User: How does a small protein grip a surface where exposed aromatic rings and prolines lie among acids and arginines? The target is a DUF3302 domain-containing protein from Xanthomonadaceae, and the design is a 63-residue minibinder.

Target: MSLHTDLRIATLLDAYYAAEYRWELDGEWRAIRIGQRCPELEAFFPLSRRFGLLSAWDPQSIPRTEAVNRRADESLHAALLTSGLSFRPGFSSAPNRSWREPSWVVMDMPDPEFDRLALRYGQLGTLVWTRGEPVGLRMYATQPLMAKHRDHVEWAPLHSKAIRQPTKAK

Starting binder: MRERDRRAFYADYAYLRVYGASPEELERLARDFARRTGGPLEDYRALARRADRSFRRFFGDAP

Reply: It has to cover the nonpolar patches while leaving nearby charges paired or in water. This binder approaches mainly with helix 1, helix 3 and its tail. All structures and binding changes here are computed, with no measurement to confirm them. Each mutant is compared with the parent, the best design so far.

User: Does A14S/Y19L retain, exceed or fall short of the parent's binding?

Reply: It is predicted to fall short. On helix 1, the parent's A14 touches target E24, W29 and P89, while its Y19 lies against target W57, R70 and P102 and hydrogen-bonds to D73. The mutant has no reliable pose to show what replaces these contacts.

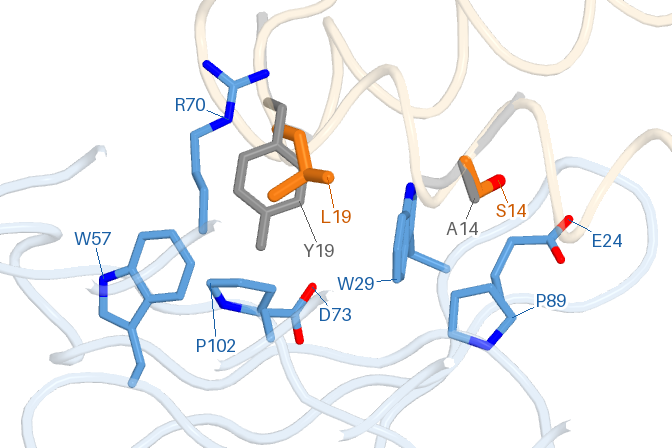
A14S/Y19L near target W29, W57 and D73, with old side chains gray, new ones orange and target residues blue. The close-ups each come from a single predicted structure, whose polar contacts are dashed; a bond that most other predictions lack is treated as absent in the text.

User: Does Y10F/Y19L gain or lose affinity?

Reply: It loses predicted affinity. Binder Y10, on helix 1, rests on the target's D26–G27 loop. Both swaps remove a hydroxyl, but the mutant's placement is uncertain and their effects cannot be separated.

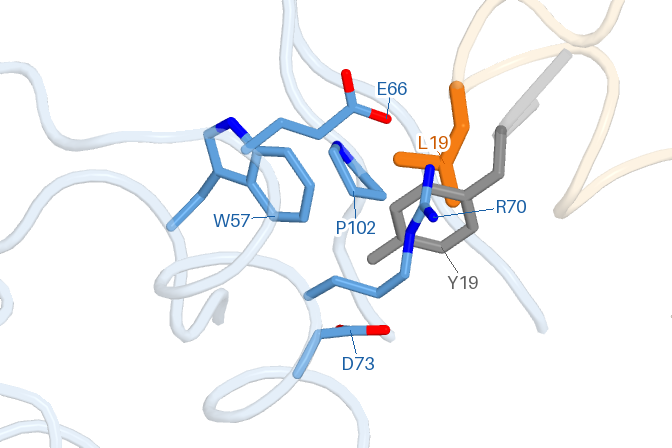
Y19L beside target W57, R70, D73 and P102.

User: Does R57M/F59Y outperform the parent?

Reply: No, it is predicted to underperform. Methionine cannot keep the salt bridge from helix 3 to target E28, and tyrosine adds a hydroxyl where the tail meets target R22, W29 and F91. Either could matter.

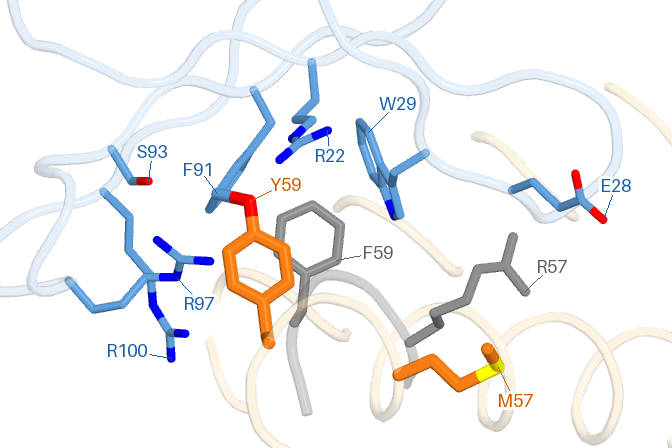
R57M/F59Y near target R22, E28, W29 and F91.

User: Does Y19D/A51E match, exceed or fall short of the parent?

Reply: Its computed binding falls far short. Aspartate replaces a ring with negative charge near target D73, which may repel it. Binder A51, on helix 3, only grazes target G27, though its new charge could also contribute.

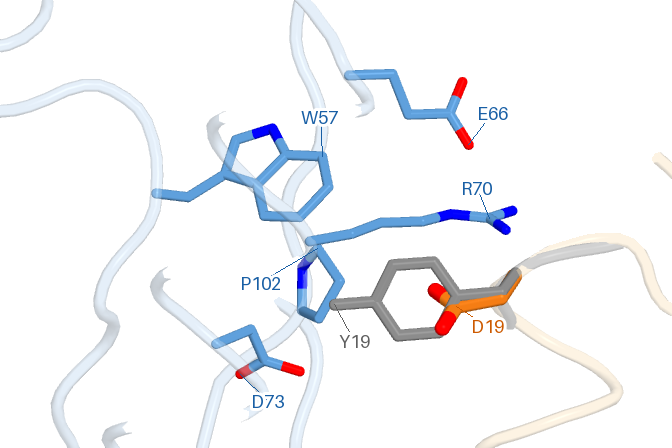
Y19D overlaid on the parent's pose, near target W57, R70 and D73.

User: Does Y19L alone gain or lose affinity?

Reply: It is predicted to lose affinity. In this parent, the tyrosine's packing and hydrogen bond to target D73 probably help seat the binder. This swap could account for the losses of both earlier mutants containing it.

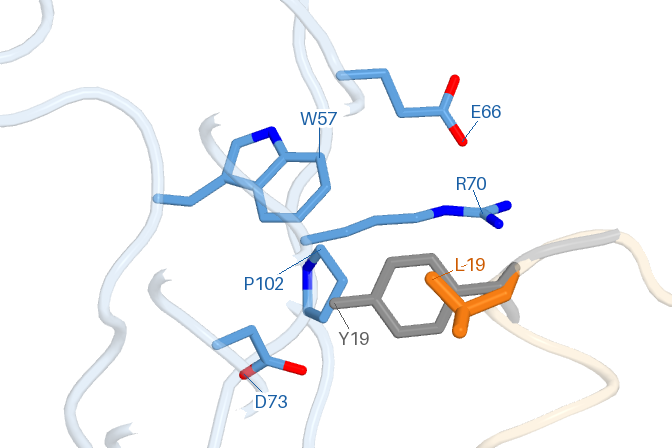
Y19L overlaid on the parent's pose, near target W57, D73 and P102.

User: Does A51L/F59Q bind better than the parent?

Reply: No, it is expected to bind far worse. Glutamine removes the tail's aromatic contact with target W29 and F91, while leucine adds bulk near target G27. Without a dependable pose, the cause stays open.

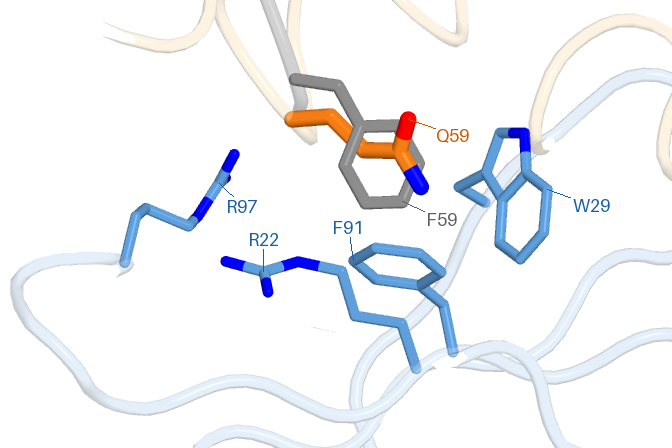
F59Q overlaid on the parent's pose, near target R22, W29 and F91.

User: Does Y10L/G60P retain, exceed or fall short of the parent's binding?

Reply: It far exceeds it in the prediction and becomes the parent. Leucine still covers target D26 and G27, and the tail's proline makes no lasting contact. Binder R7 shifts from target L25 to F44, and binder Y15 reaches target P89. Proline may stiffen the tail, or leucine may let helix 1 resettle, but neither swap is isolated.

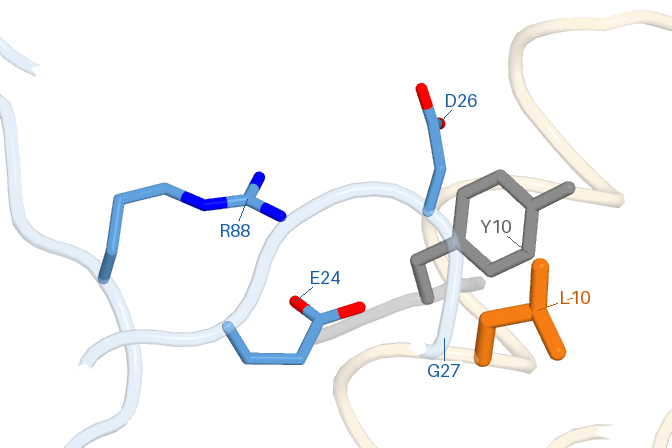
Y10L beside target E24, D26 and G27.

User: Does V18Y/A51F gain or lose affinity?

Reply: It loses a great deal of predicted affinity. On helix 1, V18 nestles among target W29, F91 and P102, where tyrosine may not fit. The phenylalanine could also crowd target G27.

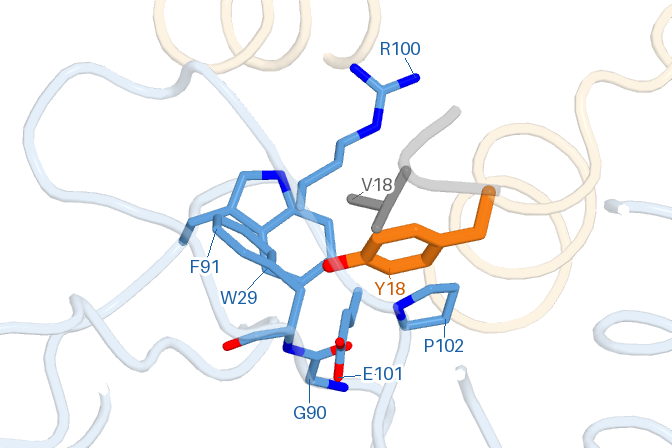
V18Y among target W29, F91 and P102.

User: Does L10K/E25W outperform the parent?

Reply: No, its modelled binding is far weaker. Tryptophan removes the salt bridge between E25, on binder helix 2, and target R70. Lysine might seem suited to nearby target D26, but no trustworthy pose shows them pairing.

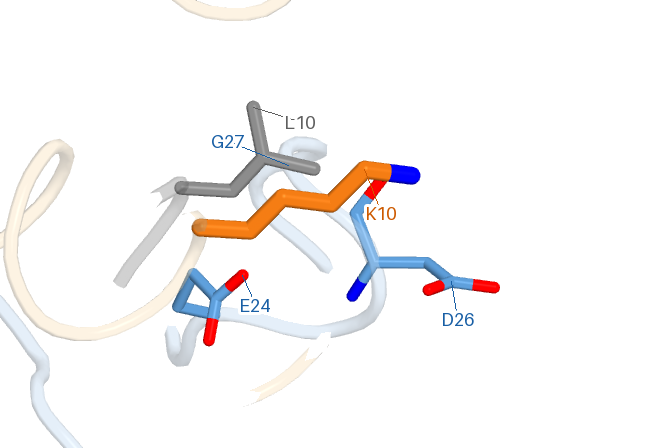
L10K beside target E24, D26 and G27.

User: Does R7L keep, exceed or fall short of the parent's binding?

Reply: It is predicted to fall far short. This helix 1 arginine forms a salt bridge with target D26 and leans on F44. Leucine offers only nonpolar contact, suggesting that charge or reach matters here.

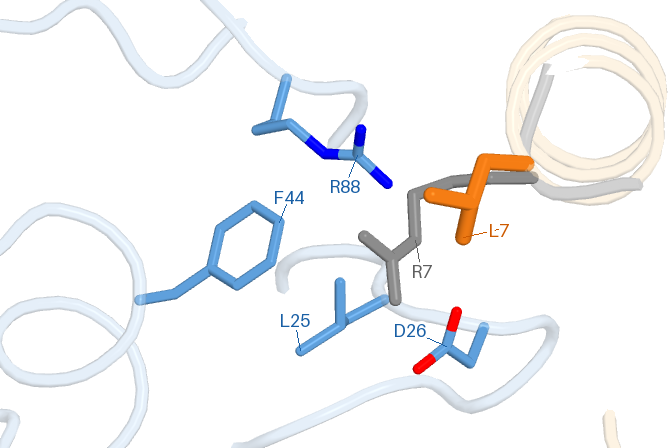
R7L overlaid on the parent's pose, near target L25, D26 and F44.

User: Does L10H/F55G gain or lose affinity?

Reply: It loses computed affinity. Histidine still meets target D26 and G27, but glycine gives up the ring's contact with target R100 and may loosen helix 3. Binder Y15 also loses packing against target D73, P89 and P102.

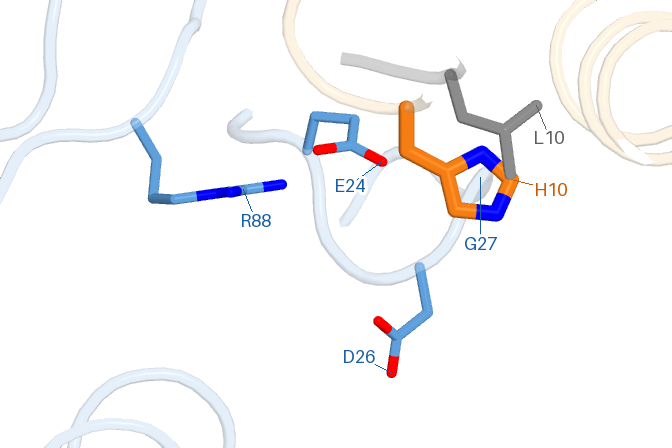
L10H beside target E24, D26 and G27.

User: Does A14E outperform the parent?

Reply: No, it is expected to underperform. Glutamate adds a hydrogen bond to target W29 and contact with G27, but sits against target E24. Repulsion between the acids, or the cost of shedding water, may outweigh those additions.

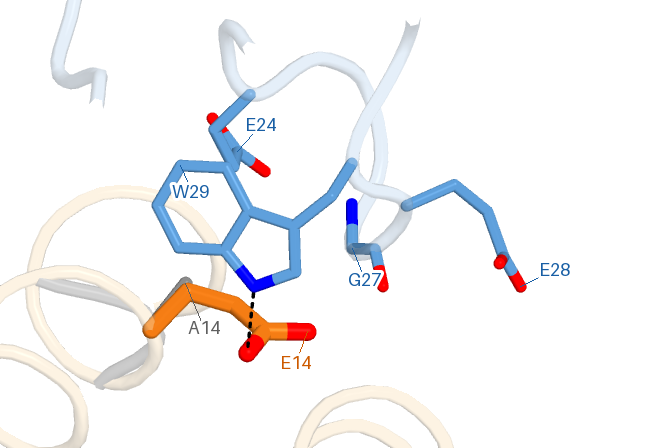
A14E beside target E24, G27 and W29.

User: Does L10V/Y19L retain, exceed or fall short of the parent's binding?

Reply: It is predicted to exceed it, and both swaps carry forward. Valine keeps contact with target D26 but not G27, while leucine keeps target W57, D73 and P102 but not R70. These contacts do not explain the gain. Y19L was unfavorable earlier, but this parent's Y19 already lacks the hydrogen bond to target D73, so replacing it may cost less.

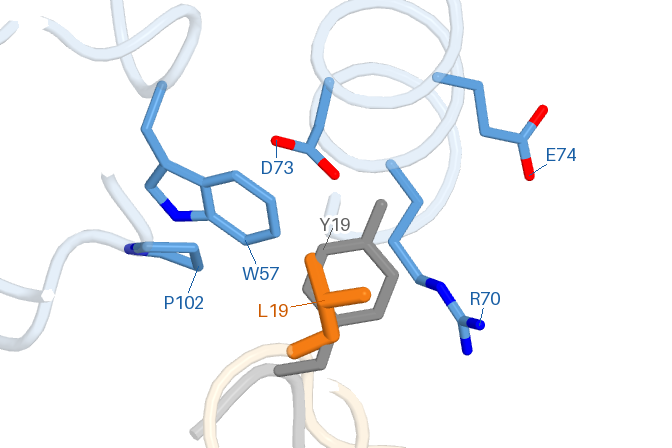
Y19L beside target W57, R70, D73 and P102.

User: Does Y15E gain or lose affinity?

Reply: Its predicted affinity drops sharply. On helix 1, Y15 hydrogen-bonds to target D73 and W104 and lies against P89 and P102. Glutamate instead bonds to target H77 and, of those former partners, touches only W104. Binder L19 also leaves target W57, suggesting that the ring helps position its neighbors.

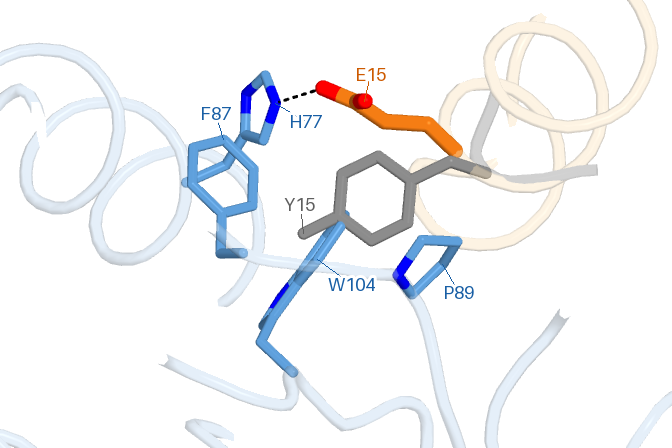
Y15E near target H77, P89 and W104, with the parent overlaid on the mutant's pose.

User: Does A14S alone outperform the parent?

Reply: Yes, it is predicted to bind better, and it becomes the parent. Serine touches target W29 as alanine did. Binder R7 regains target L25, while binder S54 loses a hydrogen bond to target E28. A small, neutral, polar group may suit this spot, but the contacts give no clear reason.

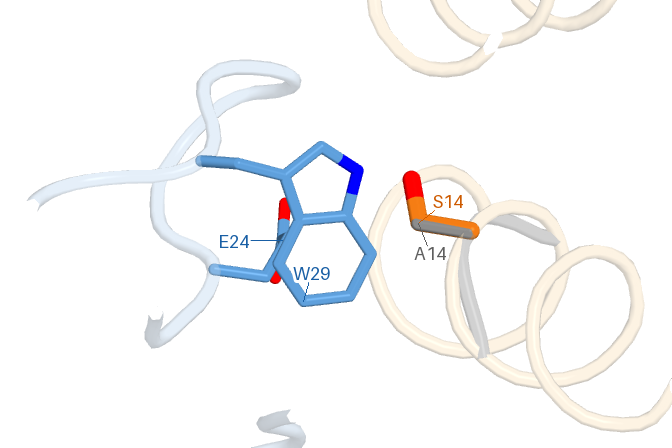
A14S beside target E24 and W29.

User: Does V18W/F58W match, exceed or fall short of the parent?

Reply: Its modelled binding falls far short. Binder V18 and F58, the latter on helix 3, both press against target W29 and F91. Tryptophans may overfill that shared surface, although the mutant cannot be placed with confidence.

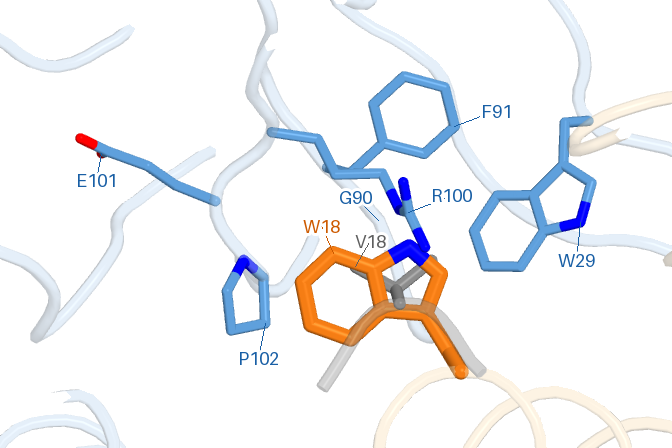
V18W among target W29, F91, R100 and P102.

User: Does A11Y gain or lose affinity?

Reply: It is predicted to lose heavily. Alanine's methyl group sits against target P89, so a large ring plausibly pushes helix 1 away from the target.

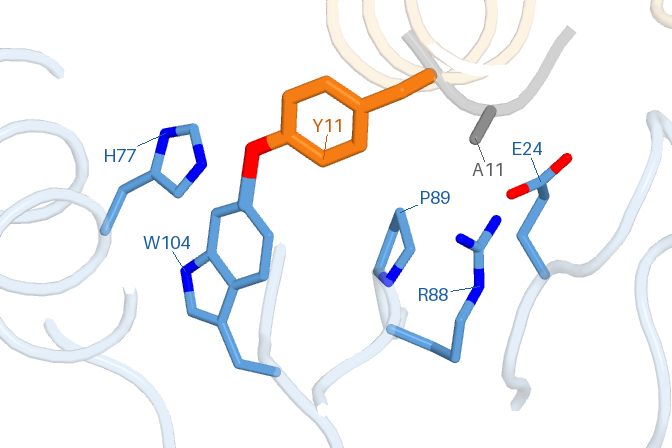
A11Y near target R88, P89 and W104.

User: Does R7Q/E25G outperform the parent?

Reply: No, its expected binding is far poorer. The swaps remove the charges that pair with target D26 and R70, and glycine may also weaken helix 2. Their separate costs are unknown.

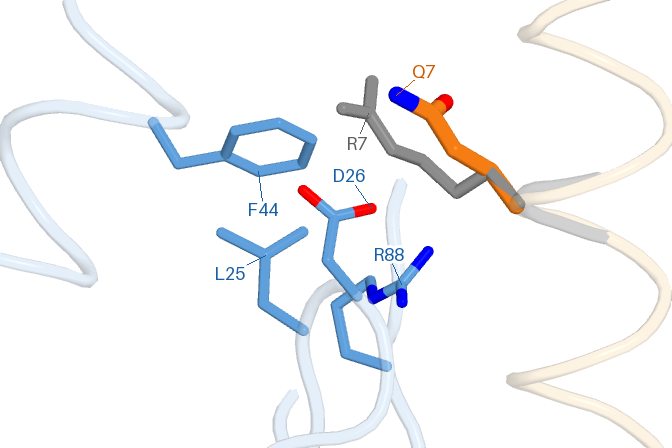
R7Q overlaid on the parent's pose, near target L25, D26 and F44.

User: Which design ranks best overall?

Reply: The one carrying Y10V/A14S/Y19L/G60P relative to the start. Its predicted binding is far better than the starting binder's, and its interface is modelled with confidence.

Final binder: MRERDRRAFVADYSYLRVLGASPEELERLARDFARRTGGPLEDYRALARRADRSFRRFFPDAP

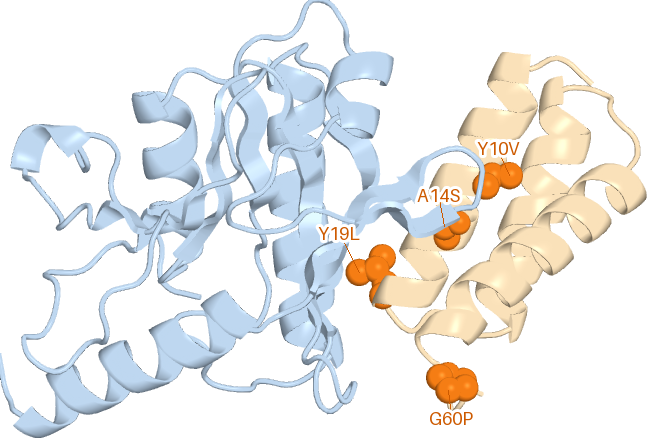
The final complex, with the target pale blue, the binder pale orange and side chains that differ from the start as orange spheres.

User: What does this target want from a binder?

Reply: The predictions favor a closely fitted helix 1. That means small residues at binder positions 11 and 14, against target P89 and W29, a tyrosine at 15 that bonds to target D73 and W104, and a compact valine at 18. Binder F58 and F59 add aromatic cover over target F91. Around this core, binder R6 and R7 pair with target D26, binder E25 with target R70, and binder R57 with target E28.

Aliphatic residues at binder position 10 and proline at 60 are favored, though only ever in combination with other swaps, and leucine at 19 depends on its background. The predictions argue against bulk at 11 and probably 18, against acids at 14, 15 and probably 19, and against giving up the arginine at 7.